Shaping a nanobody against a bacterial EIIA domain

A histidine on one of the target's helices offers a binder both a flat ring to lean against and nitrogens for hydrogen bonding. It belongs to the PTS EIIA type-2 domain of the multiphosphoryl transfer protein from Haemophilus influenzae.

Target sequence: LELSESNIHLNANAIDKQQAIEMAVSALVQAGNVENGYLQGMLARELQTSTFLGNGIAIPHGTLDTRLMVKKTGVQVFQFPQGIEWGEGNIAYVVIGIAARSDEHLSLLRQLTHVLSDEDTAAKLAKITDVAEFCAILMGE

Starting nanobody: QLQLVESGGGLVQAGGSMRLSCAASRNIINNAMGWHRQAPGKQRELVAKILDDDANYADSVKGRFTISRDNTKNTVYLQMNSLKVEDTAVYYCAALDLEDVKLYWGQGTQVTVSS

The predicted pose of the binder on its target:
């Protein structure tokens, strides 16, 4: 996983899940990770099953078909301190928009899961105000 | 699509030991596996989780419980030692499949610790 402070957006605000997904895809397009059509894939994937990971974290990503739109594997991370309803009573405080090429998808999710499955770590990410510290934690440092 | 079946629960005296098993219907090498529990009137809570060789535990069970897995048998275990009455709960096996990014749950097994 290659991550920089420019991929992390602290103290963000969105009115609902759809807007949060739109923000994540916009950032992925701007960073050169995906083509413009990726938004429809991410929205469609979320309708299939929720991408809520647990511990206040959601990991929206595209459908299998839209992985063809991924130019470069990467993530865009949004912290929503007020929380975003993610379905079934789940509240997301950290939303990680994921664009991964098919050959890198499993490796990226495995790395993120190692870091984000720790409840204390996830709770810290929801409240951190220092982008560099946020980045270091997500990188597993 | 992934089915999880817990077994090994039952009645045990405080201070005793018990081993829970969770049999998966397919290969679990690309799954983050875990055990959760729910005591009467309480919210479900994480007990232990494992991905690859990395295991993590809730503070309330550290040093007493051990999660392990046998990928050749598609099975996850929870070894519970030095059991306390407060460990009484329904224990659930959970799997996060990294390929389809979906969380699967078993039906649960009752563990009752008597004084």
């Amino acid at each position: 996983l290659e991550l920089s402070e420019s991929n992390i957006h602290l103290n963000a605000n969105a009115i609902d899940k759809q807007q949060a997904i739109e923000m994540a895809v916009s950032a992925l397009v701007q960073a050169g990770n995906v083509e413009n059509g990726y938004l429809q894939g991410m929205l469609a994937r979320e309708l299939q099953t929720s991408t809520f990971l647990g511990n206040g974290i959601a990991i929206p990503h595209g459908t299998l078909d839209t992985r063809l739109m991924v130019k470069k594997t990467g993530v865009q991370v949004f912290q929503f301190p007020q929380g975003i309803e993610w379905g079934e009573g789940n509240i997301a405080y950290v939303v990680i928009g994921i664009a991964a090429r098919s050959d890198e998808h499993l490796s990226l999710l495995r790395q993120l899961t190692h870091v984000l499955s720790d409840e204390d770590t996830a709770a810290k990410l929801a409240k951190i105000t220092d982008v560099a510290e946020f980045c270091a934690i997500l990188m597993g440092e | 699509q992934l089915q999880l079946v817990e077994s090994g629960g039952g009645l045990v005296q405080a201070g005793g030991s018990m081993r829970l098993s969770c049999a998966a219907s397919r290969n679990i090498i690309n799954n983050a596996m875990g055990w959760h529990r729910q005591a009467p009137g309480k919210q479900r809570e994480l007990v232990a989780k494992i991905l690859d060789d990395d295991a993590n535990y809730a503070d309330s069970v550290k040093g007493r419980f051990t999660i392990s897995r046998d990928n050749t048998k598609n099975t996850v275990y929870l070894q519970m030692n030095s059991l306390k009455v407060e460990d009484t709960a329904v224990y659930y096996c959970a799997a996060l499949d990294l390929e389809d990014v979906k969380l699967y749950w078993g039906q649960g097994t009752q563990v009752t610790v008597s004084s």

Numbering is sequential along each chain, not by an antibody scheme. The histidine, H114, meets the nanobody's CDR2 loop, while CDR3 reaches target L53, I59 and H61. All structures and effects on binding here are a prediction model's presumably reasonable guesses, not measurements. Each candidate is built on and compared with the reference, the best design so far.

Problem: In CDR2, D54 rests against target H114 and hydrogen-bonds to it. What does D54Y do?

Solution: The candidate is predicted to bind worse and is dropped. It cannot be placed reliably, but a bulky ring is probably a poor substitute for a small hydrogen-bond acceptor.

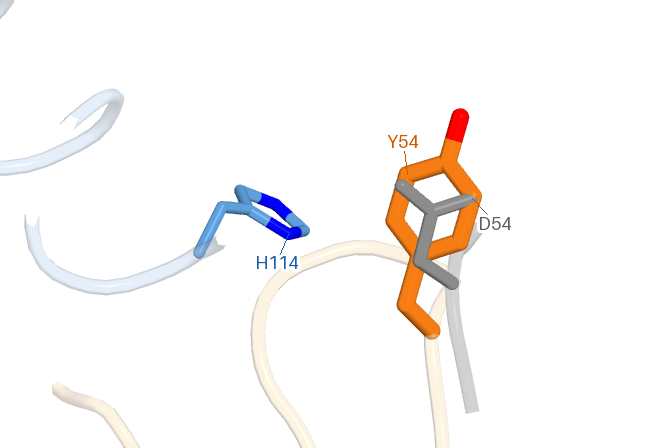
D54Y beside target H114, with the old side chain gray, the new one orange and target residues blue. Each close-up shows one of several predicted models, with close polar atoms joined by dashes; the description keeps to bonds found in a majority of the models.

Problem: V101 in CDR3 touches target I59 and H61, and its backbone hydrogen-bonds to R45. How does V101I fare?

Solution: It is predicted to bind better and becomes the reference. Isoleucine keeps those contacts and reaches target H105 and L109, suggesting that its extra carbon fills spare room.

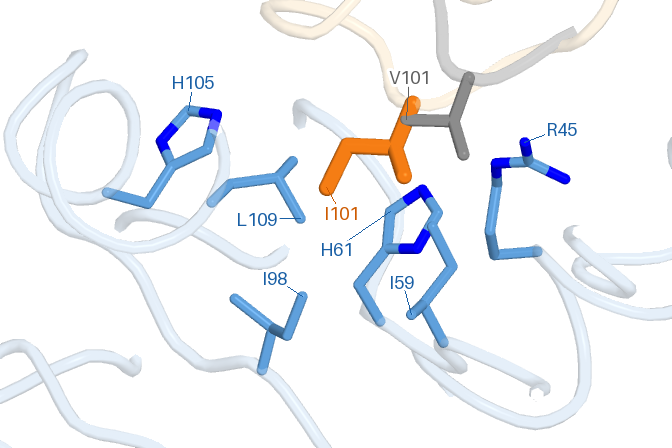
V101I among target R45, I59, H61, I98, H105 and L109.

Problem: E99 in CDR3 lies against target L106, with a backbone hydrogen bond to H105. What follows from E99W?

Solution: Predicted binding is worse, so glutamate stays. Tryptophan adds contact with target D103 and a backbone bond to R67, gains that leave the decline unexplained.

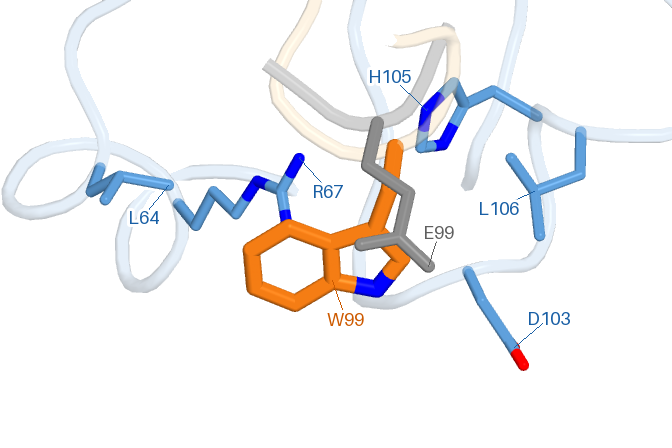
E99W with target R67, D103, H105 and L106.

Problem: L96 in CDR3 sits against target L53. What happens with L96W?

Solution: This candidate is predicted to bind worse and is set aside. The ring reaches target F52, but binder K49 loses target S117 and binder L98 loses its bond to target H105. The added bulk may shift the whole nanobody.

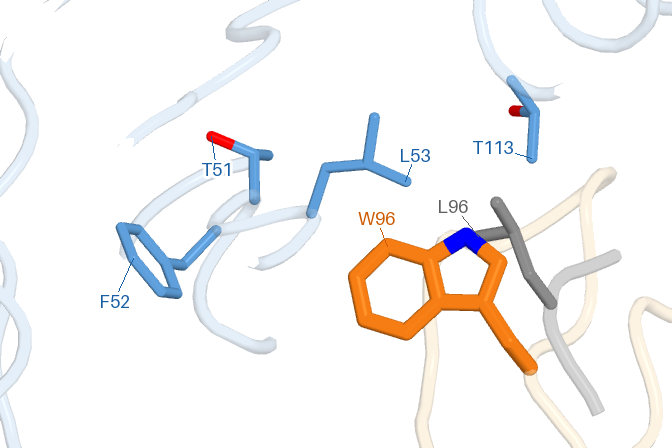
L96W near target T51, F52, L53 and T113.

Problem: Binder D54 bonds to target H114, E99 meets target H105 and L106, and K102 in CDR3 grazes target R45 and T49. What do D54E, E99W and K102Q do together?

Solution: Predicted binding is about the same, and the reference stands. E54 still bonds to target H114, W99 meets target D103 and H105, and Q102 stays peripheral. The other changes may offset the tryptophan's cost, but their effects cannot be separated.

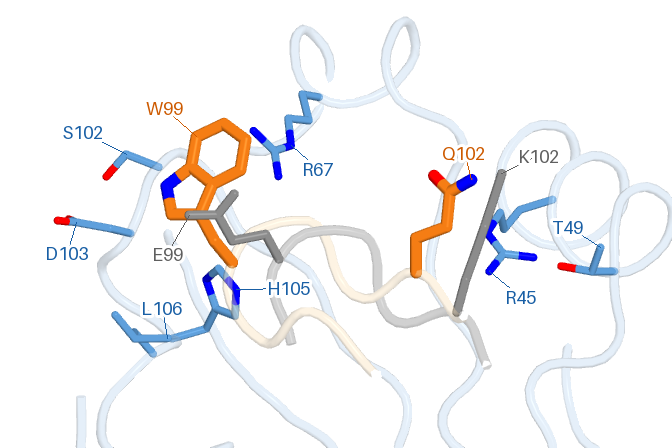
E99W and K102Q with target R45, T49, D103, H105 and L106.

Problem: A32 in CDR1 skims target T113, L96 touches target L53, and I101 nestles among target I59, H61, H105 and L109. What comes of combining A32L, L96W and I101F?

Solution: The combination is predicted to bind far worse and is discarded. Both rings find contacts and L32 brushes target L53, but binder K49 switches from target S117 to L53. Collective crowding plausibly displaces the binder.

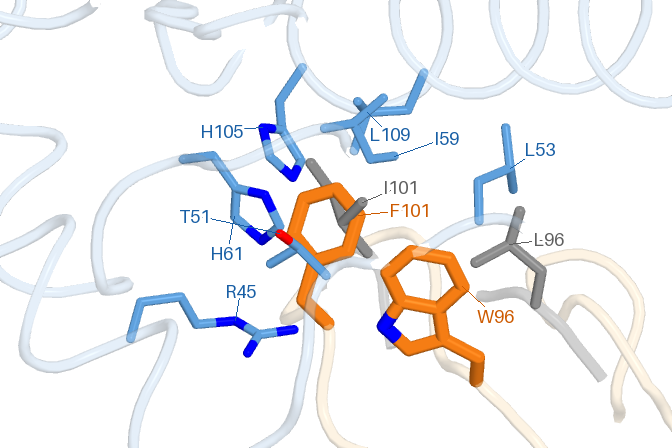
I101F and L96W among target R45, L53, I59, H61, H105 and L109.

Problem: L51 in CDR2 lies along target R110, T113 and H114. What is the effect of L51Y?

Solution: Binding is predicted to be far worse, so leucine remains. No dependable arrangement emerges, perhaps because tyrosine is too long to fit against this helix.

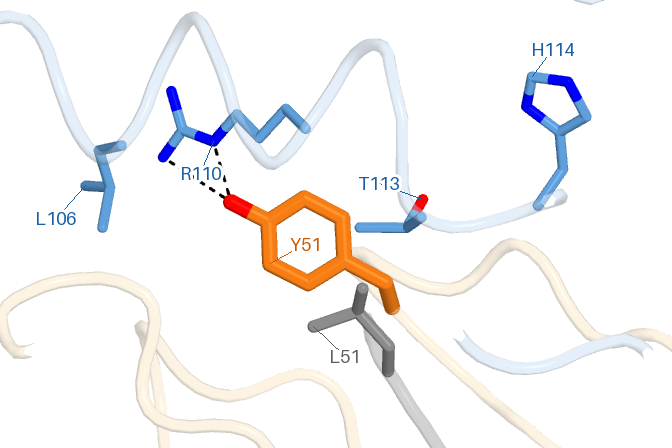
L51Y beside target L106, R110, T113 and H114.

Problem: L98 in CDR3 presses on target L109 and R110, while its backbone bonds to H105. What about L98N?

Solution: The candidate is predicted to bind far worse and goes no further. Its placement is uncertain, but a polar amide likely cannot replace leucine's hydrophobic contact with the helix.

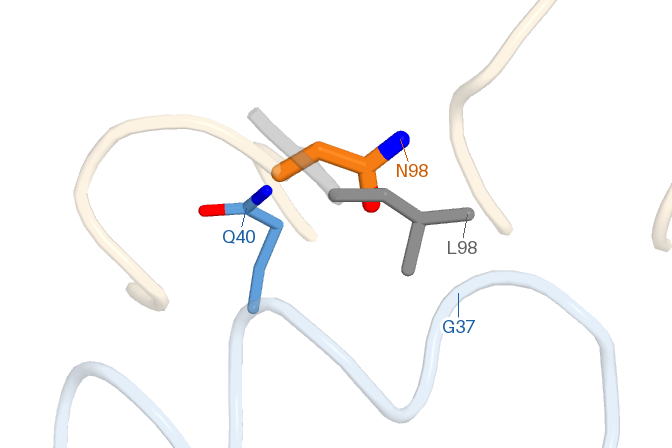
L98N, with the old binder laid onto the new pose, near target G37 and Q40.

Problem: N56 in CDR2 only brushes target S117. How does N56H compare?

Solution: Better binding is predicted, making this the reference. Histidine settles against target S117 and D118, although binder K49 loses its bond to the S117 backbone. The ring seems to span a gap that asparagine leaves open.

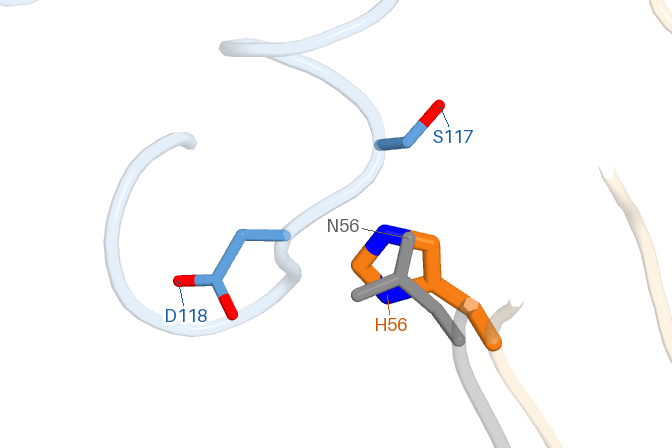
N56H with target S117 and D118.

Problem: L103 in CDR3 has no lasting contact with the target. Does L103N matter?

Solution: It is predicted to bind worse and is not kept. Asparagine just reaches target F52, while binder L96 loses target L53 and binder L98 loses target H105 and L109. Position 103 may influence how this version of the loop sits.

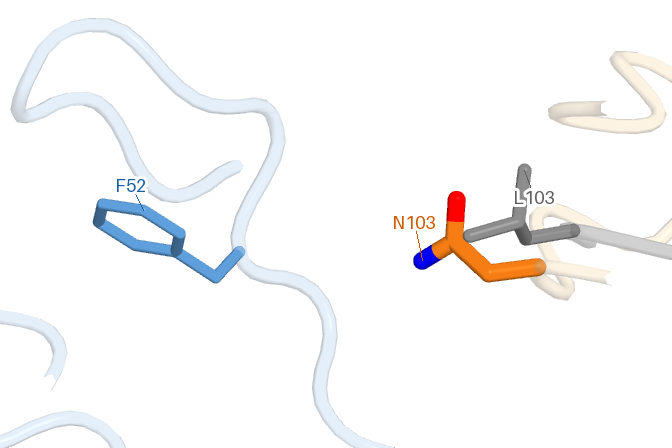
L103N near target F52.

Problem: Binder I101 now contacts target I59, H61, I98, H105 and L109. Where does I101N lead?

Solution: Predicted binding is far worse, and isoleucine stays. Asparagine turns instead to target T51 and bonds to the backbone of S50 and F52. Those bonds apparently cannot repay the loss of a largely hydrophobic pocket.

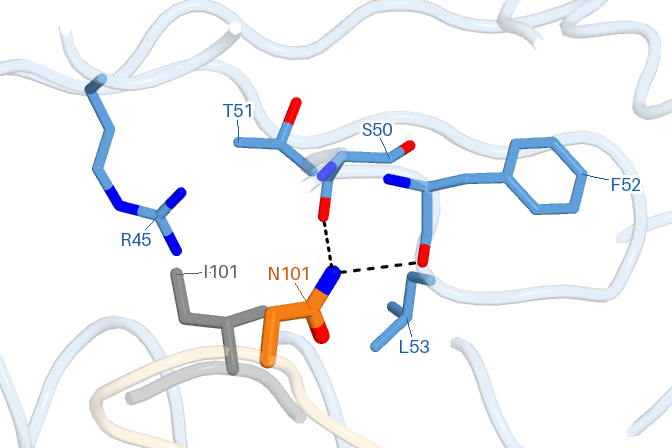
I101N, with the old binder laid onto the new pose, near target R45, S50, T51, F52 and L53.

Problem: In CDR3, E99 meets target H105 and L106, D100 grazes target H61, and L103 has no steady partner. What results from E99L, D100E and L103N together?

Solution: This candidate is predicted to bind better, and all three changes enter the reference. L99 keeps the old contacts and adds target D103, while E100 and N103 make only glancing contact. Removing a negative charge near target D103 could help, but no single change can take the credit.

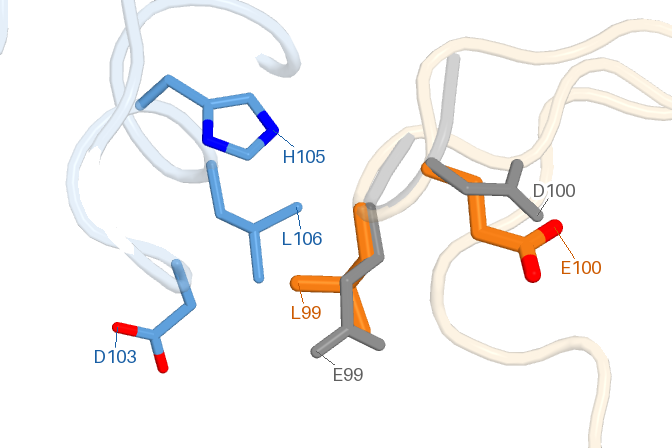
E99L and D100E with target D103, H105 and L106.

Problem: Binder H56 leans on target S117 and D118. What does the reversal H56N do in this setting?

Solution: The prediction is for worse binding, so histidine is retained. Asparagine touches target S117 but not D118, supporting the idea that the ring's reach matters.

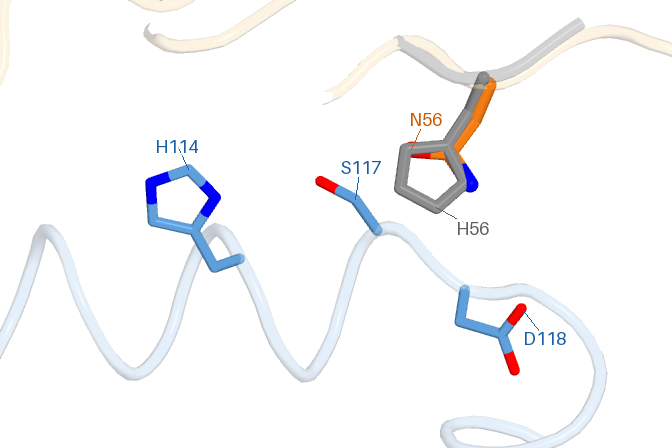
H56N beside target H114, S117 and D118.

Problem: I29 in CDR1 hydrogen-bonds to target R110 through its backbone. How does I29Y turn out?

Solution: Predicted binding is essentially unchanged, and the reference holds. The bond survives, probably because it does not depend on the side chain, though binder L98 and L99 lose touch with target L106.

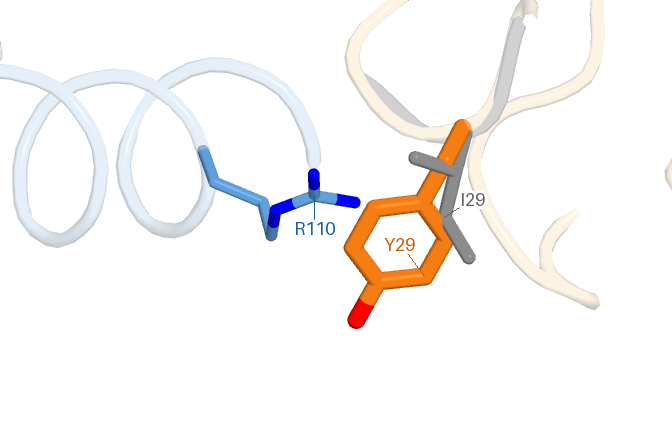
I29Y next to target R110.

The best design overall carries N56H, E99L, D100E, V101I and L103N. It is predicted to bind far better than the starting nanobody, with a confidently modelled interface.

Final sequence: QLQLVESGGGLVQAGGSMRLSCAASRNIINNAMGWHRQAPGKQRELVAKILDDDAHYADSVKGRFTISRDNTKNTVYLQMNSLKVEDTAVYYCAALDLLEIKNYWGQGTQVTVSS

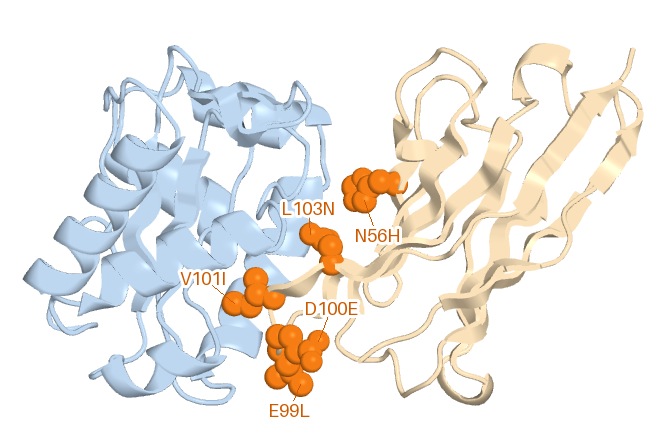
The final complex, with the target pale blue, the binder pale orange and side chains that differ from the start as orange spheres.

Against this target, the predictions favor medium-sized hydrophobic side chains at the center of the interface. Binder I101 fills the pocket around target I59, H61 and L109, binder L51 and L98 lie against the helix bearing R110, and binder L96 covers target L53. Leucine at 99 also fits, at least alongside E100 and N103.

Around that center, they favor polar partners: binder N30 and D52 for target R110, with D52 forming a salt bridge, an acidic residue at 54 for target H114, and histidine at 56 for target S117 and D118. They argue against large aromatic rings at binder positions 51, 54 and 96, tryptophan alone at 99, and asparagine at 98 or 101. Position 103 needs judging in context, since the same change is predicted to weaken binding alone yet belongs to a better combination.